Design review of a nanobody against a TonB C-terminal domain-containing protein

The target is a TonB C-terminal domain-containing protein from Gammaproteobacteria, and the sequence may represent just one domain. Its site combines a short helix, the flanking loops and neighbouring strands.

Target sequence: MRKLVSLSILSVFVMSCASLKPNETTQAFAEEPIRYIDLTADSKMDLIERYWVVIKSADPKYPVDAARRGLSGCVDFIVAIDSNGTLSGFKIKKSYPEGVFDKSAAAALNRWKWSASKDNIENTPVLTTTQLNFMVSNSKNKAETEKQCDFSHI

Starting nanobody: QVQLVESGGGLVQAGGSLRLSCAASGYTDSIYFMGWFRQAPGKEREGVAAMDTGDGQPLYADSVKGRFTISRDKGKNTVYLQMDSLKPEDTATYYCAASSWQGLFGPLDQWGQGTQVTVSS

Computed backbone of the complex, before any changes:
């Protein structure tokens, strides 16, 4: 019995004795809005290390049509890291070529995990940025990709 | 900027019904999630019902499931909360909220002013 319990309940009820957190799922949905520290400004990008460290990153699948067309590119995200070190939400800040890599990049990003840094005793939620890059050999748009994606900028 | 305006609150007898509306205006193309929250005096704000702006299934708090129905009018950027079989414990200020974040329950970054629902015995 594994219903799609995507109701207002975010907790998963497990048949094992994970036990019964009878209202934890409803409580998660009902809690006050989380306050995030905003580290998305360029002057703040180095501060992410004081809060969260990536412990699992997933490589995106290369879109088949983009590979056939010889397209390279990138997707810049603003990401919300919650107090559990998981992605709670994201925005696409910029993507090049527009729309080409967005779904693949987002699917990979949803599998990322963070661990709290030593100084982040409170597990403080943050907003930060990250870029996922897509490079193919013999790129037909290499010069424009380097211009738009600025691979030295992370 | 997005603005959210609630309407439809009022006083109703237990067992009665109300329909709340939330109209979104402004830069609405970036709204991915809209929902209803409520706060009774002396209590924390809690989620009631929500839906994404795509084809996702609605979400409900257990306390309202089967009694409340959320729906959306795509053409008017409006969500509704049909509240049936109302109980005195449903008495609260009801708030519309929206998120411009993709993903599960990202930051809620837009809130309406609230509309009062009072359910008398």
């Amino acid at each position: 019995m594994r219903k799609l319990v995507s109701l207002s309940i975010l907790s998963v009820f497990v048949m094992s004795c994970a036990s019964l957190k009878p209202n934890e799922t409803t409580q998660a949905f009902a809690e006050e809005p989380i306050r995030y520290i905003d580290l998305t400004a360029d002057s703040k990008m180095d501060l992410i290390e004081r809060y969260w460290v990536v412990i699992k990153s997933a490589d995106p699948k290369y879109p088949v049509d983009a590979a056939r067309r010889g397209l390279s590119g990138c997707v810049d995200f603003i990401v919300a890291i919650d107090s559990n070190g998981t992605l709670s939400g994201f925005k696409i800040k910029k993507s090049y070529p527009e729309g080409v890599f967005d779904k693949s990049a987002a699917a990979a990003l949803n599998r990322w995990k963070w661990s709290a840094s030593k100084d982040n005793i409170e597990n403080t939620p943050v907003l930060t940025t990250t870029q996922l890059n897509f490079m193919v050999s013999n790129s037909k748009n290499k010069a424009e990709t380097e211009k738009q994606c600025d691979f030295s900028h992370i | 900027q997005v603005q959210l305006v609630e309407s439809g609150g009022g006083l109703v007898q237990a067992g009665g019904s109300l329909r709340l509306s939330c109209a979104a205006s402004g830069y609405t193309d970036s709204i991915y999630f809209m929902g209803w929250f409520r706060q009774a005096p002396g209590k924390e704000r809690e989620g009631v019902a929500a839906m994404d702006t795509g084809d996702g299934q609605p979400l409900y708090a257990d306390s309202v499931k089967g009694r409340f129905t959320i729906s959306r009018d795509k053409g008017k950027n409006t969500v509704y909360l049909q509240m049936d079989s109302l109980k005195p414990e449903d008495t609260a200020t009801y708030y519309c909220a929206a998120s411009s974040w993709q993903g599960l329950f990202g930051p809620l970054d837009q809130w309406g002013q609230g509309t009062q629902v009072t359910v008398s015995s």

Numbering runs sequentially along each chain. All structures and binding changes here are computational predictions, unconfirmed by measurement. Each step applies several swaps to the parent, the best design so far.

Initially, the binder's CDR3 supplies most contacts. Trp101 lies against target strand residues including Ile78, Phe90 and Lys91, Gln102 pairs backbone to backbone with target Phe90, and Phe105 meets target Phe29 on the helix.

Step 1, P58T/W101F/Q102P/F105G, underperforms the parent badly in silico and is dropped. No reliable pose emerges. Proline at binder 102 cannot donate a backbone hydrogen bond, and glycine at 105 leaves nothing to cover target Phe29, either of which could contribute.

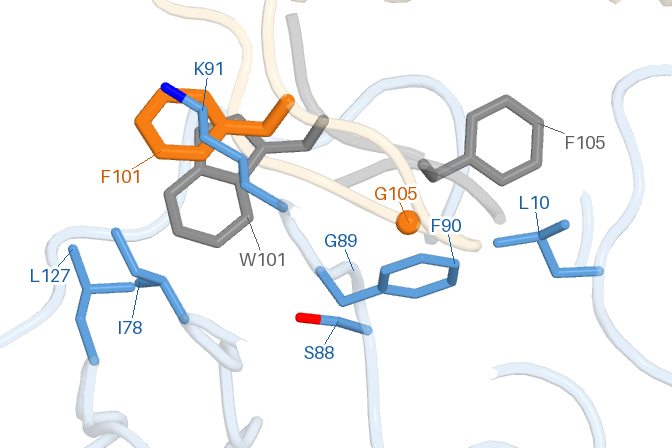
W101F/F105G overlaid on the parent's pose near target Ile78, Phe90 and Lys91, with old side chains gray, new ones orange and target residues blue. In every panel, a dashed line is a polar contact in that particular model; the text follows the consensus of the predictions, so the two can differ.

Step 2 tries F105I/G106L/P107V, which also underperforms by a wide margin, leaving the parent in place. The model cannot dock it with confidence. Binder Gly106 had bonded to the backbone of target Ser88, and Pro107 had rested on target Tyr36 and Ala80. Replacing both may disturb the loop's shape.

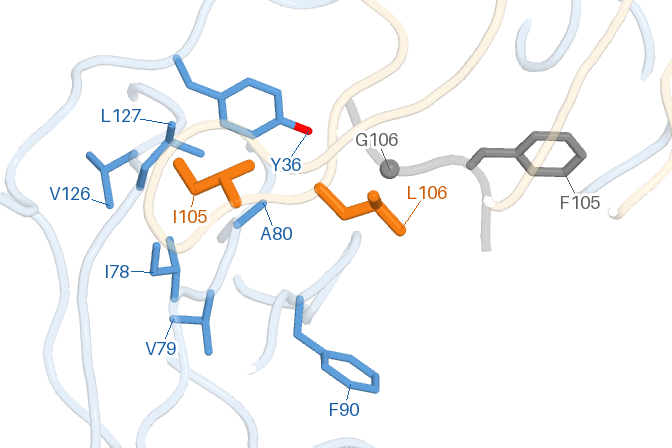
F105I/G106L overlaid on the parent's pose, with target Tyr36, Ile78 and Phe90.

Step 3, W101F/L104Y/F105L, outperforms in silico and becomes the parent. The smaller Phe101 gives up target Val79 and Ala80 but keeps Ile78, Gly89, Phe90, Lys91 and Leu127. Binder Leu105 still covers target Phe29, while Tyr104 only grazes the surface. The pose shifts, bringing binder Glu44 against target Glu32 and breaking the bond from Gly106 to target Ser88. Smaller hydrophobic groups may seat better, though no swap is isolated.

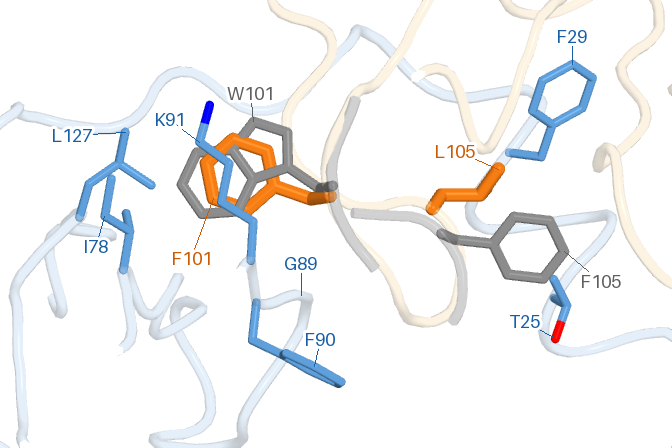
W101F/F105L beside target Phe29, Ile78, Phe90 and Lys91.

In step 4, Q57T/P58T/Q102Y runs about level with the parent and is not kept. Binder positions 57 and 58 make no lasting contact before or after. Tyr102 preserves the pairing with target Phe90 and reaches target Leu20, with no evident net benefit.

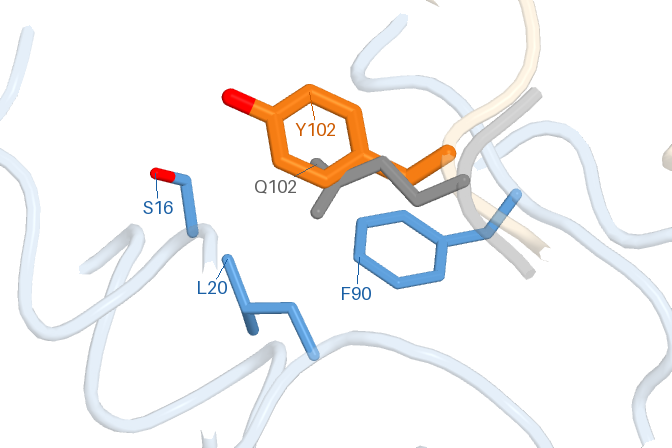
Q102Y near target Ser16, Leu20 and Phe90, with the old binder overlaid on the new pose.

Step 5, P58T/Q102Y/D109E, strongly outperforms in silico and is carried forward. Binder Thr58 stays off the target, Tyr102 holds target Phe90 as glutamine did, and Glu109 loses the salt bridge that aspartate made with target Lys91. The pose moves again, giving up some CDR3 packing on target Gly89 and Ala80, while CDR2 Asp52 and Asp55 form salt bridges with target Lys21. That charge pairing plausibly explains the gain. Step 4 shares the other swaps, which hints at D109E, but it also carried Q57T.

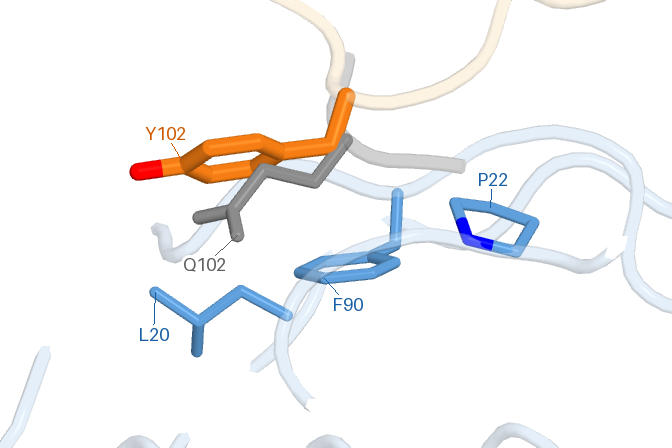
Q102Y beside target Leu20, Pro22 and Phe90.

With Y32K/Y102F/Y104L/L105K, step 6 underperforms and is set aside. Binder residue 32 remains out of contact, and Phe102 keeps hold of target Phe90. Leu104, however, loses the packing and backbone hydrogen bond that tyrosine had by now made with target Glu24. Lys105 keeps a backbone bond to target Tyr36 but abandons Ala28 and Phe29, a greasy patch that probably suits a charged group poorly. The backbone bonds from binder Gly47 to target Phe29 and from Gly106 to target Ser88, both present in this parent, also go.

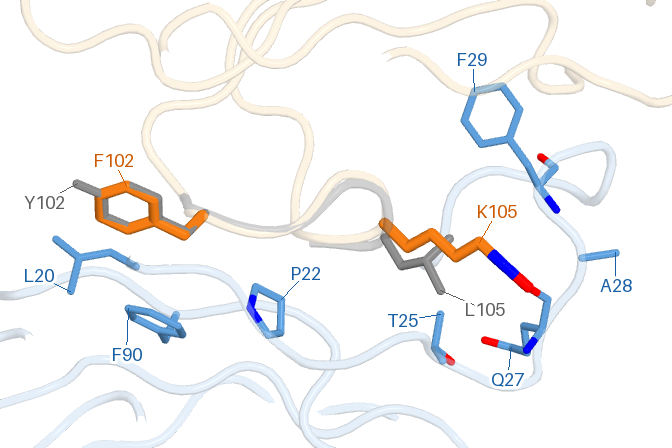
L105K/Y102F near target Leu20, Ala28, Phe29 and Phe90.

Step 7, D29S/Y32K/Q57T, roughly matches the parent in silico, so the parent stays. Both CDR1 positions lack stable contacts, and binder Thr57 reproduces glutamine's hydrogen bond to target Lys21. Either polar side chain appears adequate there.

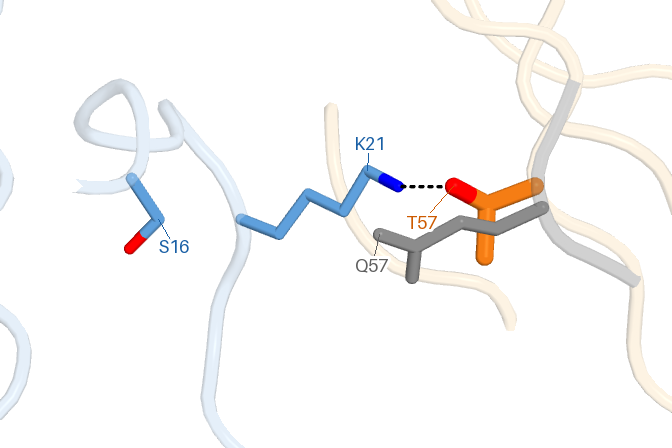
Q57T beside target Ser16 and Lys21.

Step 8 introduces Y102L/G103Y/G106F, underperforms heavily and is discarded. It has no dependable pose. In the parent, binder Gly103 skims target Pro22, Glu24 and Ser88, and Gly106 bonds to the Ser88 backbone. Aromatic rings may crowd these spots or prevent turns that glycine allows.

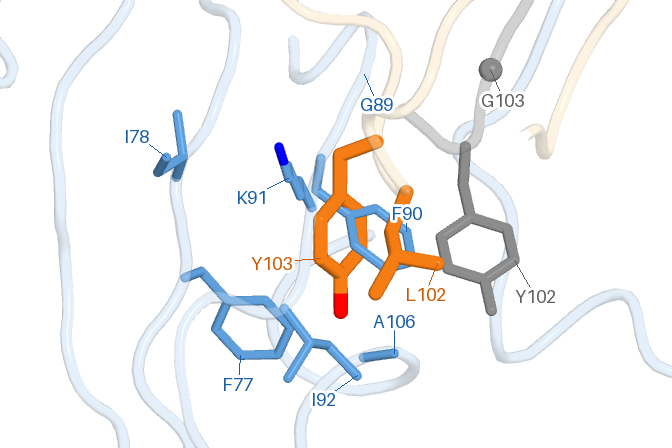
Y102L/G103Y overlaid on the parent's pose, with target Gly89, Phe90 and Lys91.

Step 9, Y32K/F33T/Q57T/Y102V, outperforms in silico and takes over as parent. Binder Val102, with a branched side chain suited to strand geometry, keeps the pairing with target Phe90 and adds packing on Lys21. Binder Tyr104 also reaches target Lys21, while losing its backbone bond to Glu24. Thr33 gives up a marginal touch on target Phe29. Y32K and Q57T leave their contacts unchanged and appeared in the neutral step 7, so Y102V or F33T is the likelier source of the gain.

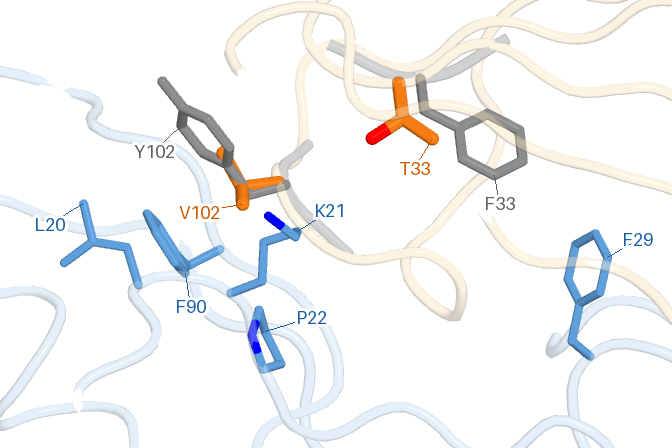
Y102V/F33T near target Lys21, Phe29 and Phe90.

D52L/L59S/V102A/L108G, in step 10, underperforms severely and goes no further. Its placement is uncertain, but the swaps remove binder Asp52's charge beside target Lys21 and trim side chains that covered target Glu24, Phe29, Phe90 and Pro33. The losses may add up.

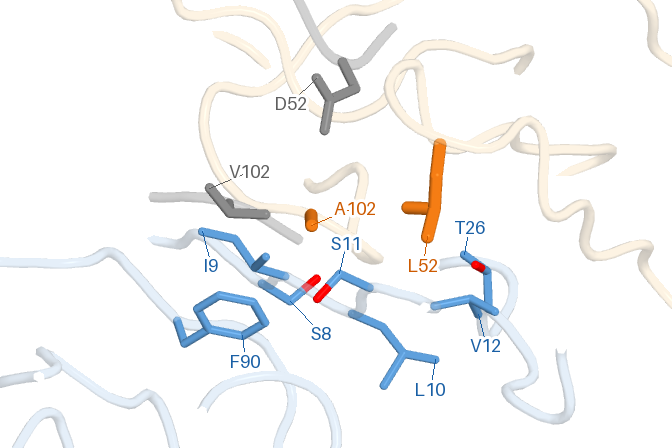
V102A/D52L with target residues including Leu10, Thr26 and Phe90.

Step 11, A50S/F101M/G103Y, likewise underperforms greatly in silico and is rejected. No trustworthy pose is found. Serine puts a hydroxyl where binder Ala50 met target Phe29, and flexible methionine replaces the flat ring lying on target Ile78 and Phe90. G103Y recurs from step 8, making it a suspect too.

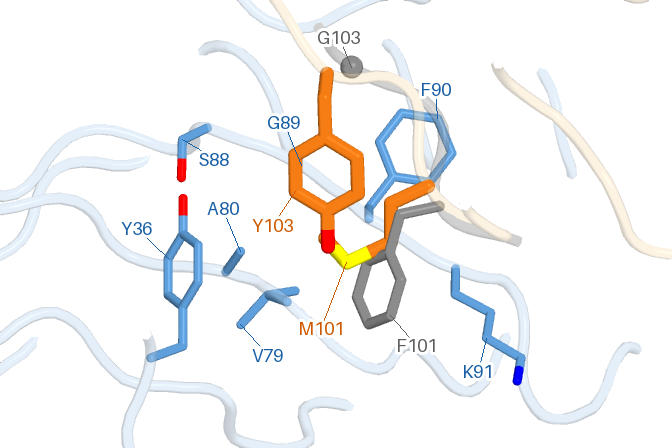
F101M/G103Y overlaid on the parent's pose, with target Ser88, Gly89, Phe90 and Lys91.

Step 12 makes D55S/F101Y/G103L/L105D, and the variant underperforms by far, so the parent stands. Again the model settles on no pose. The swaps remove an acidic partner of target Lys21, add a hydroxyl to the ring facing the strands, enlarge binder Gly103 and put a charge where leucine covered target Phe29. Their effects cannot be separated.

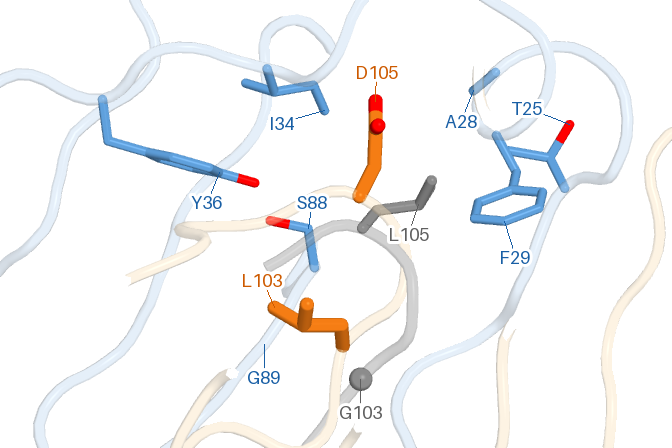
L105D/G103L overlaid on the parent's pose, with target Ala28, Phe29, Tyr36 and Ser88.

In step 13, D55G/Y104F/P107S underperforms sharply in silico and is not retained. Binder Gly55 loses the salt bridge to target Lys21, Phe104 leaves target Lys21 and Glu24, and Ser107 trades target Tyr36 and Leu127 for Pro33. In the shifted pose, binder Leu105 reaches target Ala80, but framework Phe37 and Gly47 release target Phe29. Several anchors appear to loosen together.

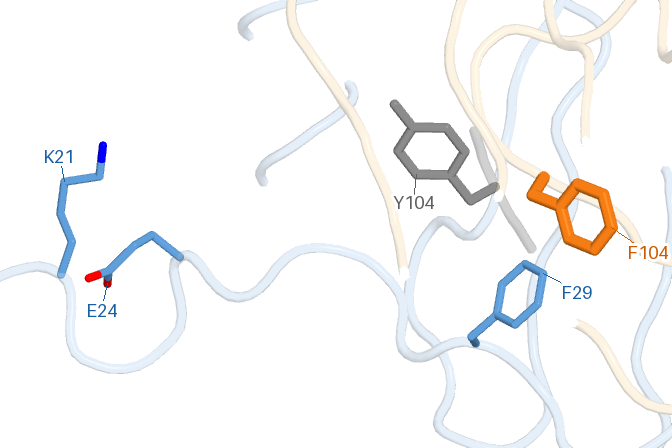
Y104F near target Lys21, Glu24 and Phe29.

Step 14, D52F/Y104S/L105R, underperforms and is left behind. Binder Phe52 touches target Lys21 and Glu24 but cannot form a salt bridge. Ser104 hydrogen-bonds to target Glu24, and Arg105 leaves target Ala28 and Phe29 to pair with Asp82. Binder Gly47 loses its backbone bond to target Phe29. The new polar contacts apparently do not repay these losses.

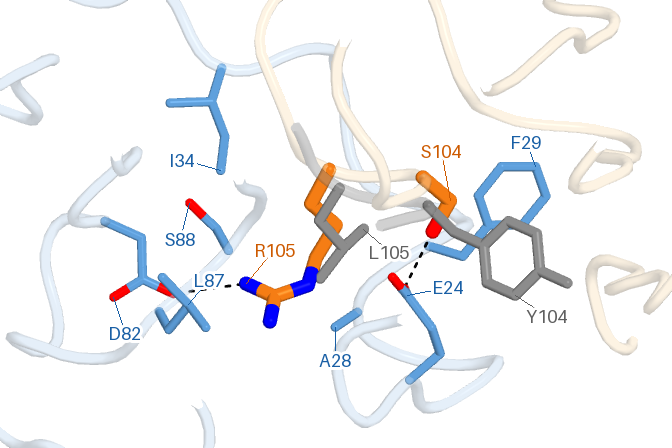
L105R/Y104S near target Glu24, Phe29, Asp82 and Ser88.

Step 15 brings T57S/G103P/Y104R/L105N, which underperforms substantially in silico and is dropped. The pose is too uncertain to read. Proline may constrain the turn at binder 103, arginine could repel target Lys21, and asparagine offers target Phe29 less hydrophobic surface than leucine.

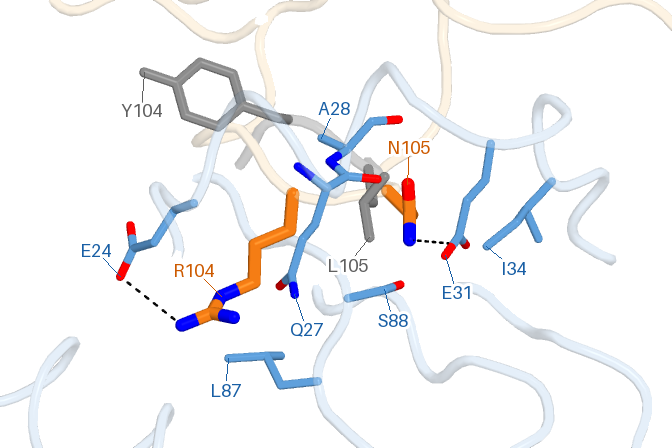
L105N/Y104R with target residues including Glu24, Ala28 and Ser88.

Step 16, V102P/Y104L/L105R, underperforms by a large margin and does not replace the parent. Binder Pro102 still touches target Lys21 but loses Phe90, consistent with its missing amide hydrogen. Leu104 leaves target Lys21 and Glu24, and Arg105 exchanges target Ala28, Phe29 and Tyr36 for a bond to the Gln27 backbone. Binder Gly47 again releases target Phe29.

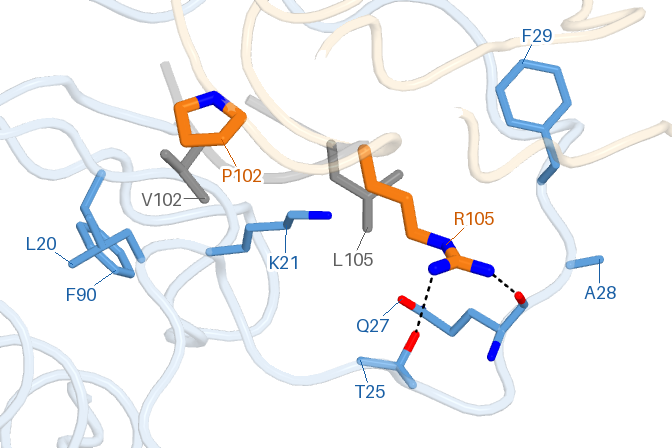
L105R/V102P near target Lys21, Gln27, Phe29 and Phe90.

The best design comes from step 9. It carries Y32K/F33T/Q57T/P58T/W101F/Q102V/L104Y/F105L/D109E and far outperforms the start in silico, with a confidently modelled interface.

Final nanobody: QVQLVESGGGLVQAGGSLRLSCAASGYTDSIKTMGWFRQAPGKEREGVAAMDTGDGTTLYADSVKGRFTISRDKGKNTVYLQMDSLKPEDTATYYCAASSFVGYLGPLEQWGQGTQVTVSS

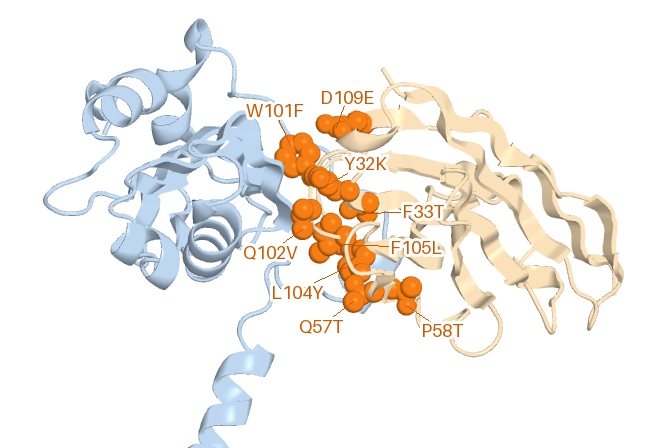
The final complex, with the target pale blue, the binder pale orange and side chains that differ from the start as orange spheres.

The predictions favor a binder that holds the target's strands, helix and Lys21 together. Against the strands, they prefer phenylalanine at binder 101, a compact residue such as Val102 whose backbone can pair with target Phe90, and Ser100 bonding to target Lys91. Target Phe29 is best covered by hydrophobic binder residues Leu105, Phe37, Ala50 and Leu59, with Gly47 bonding to its backbone. Target Lys21 suits acids at binder 52 and 55, a polar side chain at 57 and tyrosine at 104. Binder Pro107 covers target Tyr36 and Leu127, while Leu108 and Trp111 cover target Pro33.

The modelled outcomes argue against proline at binder 102, charged or polar residues at 105, loss of the CDR2 acids, and replacement of Gly103, Gly106 or Pro107. Because swaps always came in groups, these preferences are inferences and are firmest where a pattern recurs.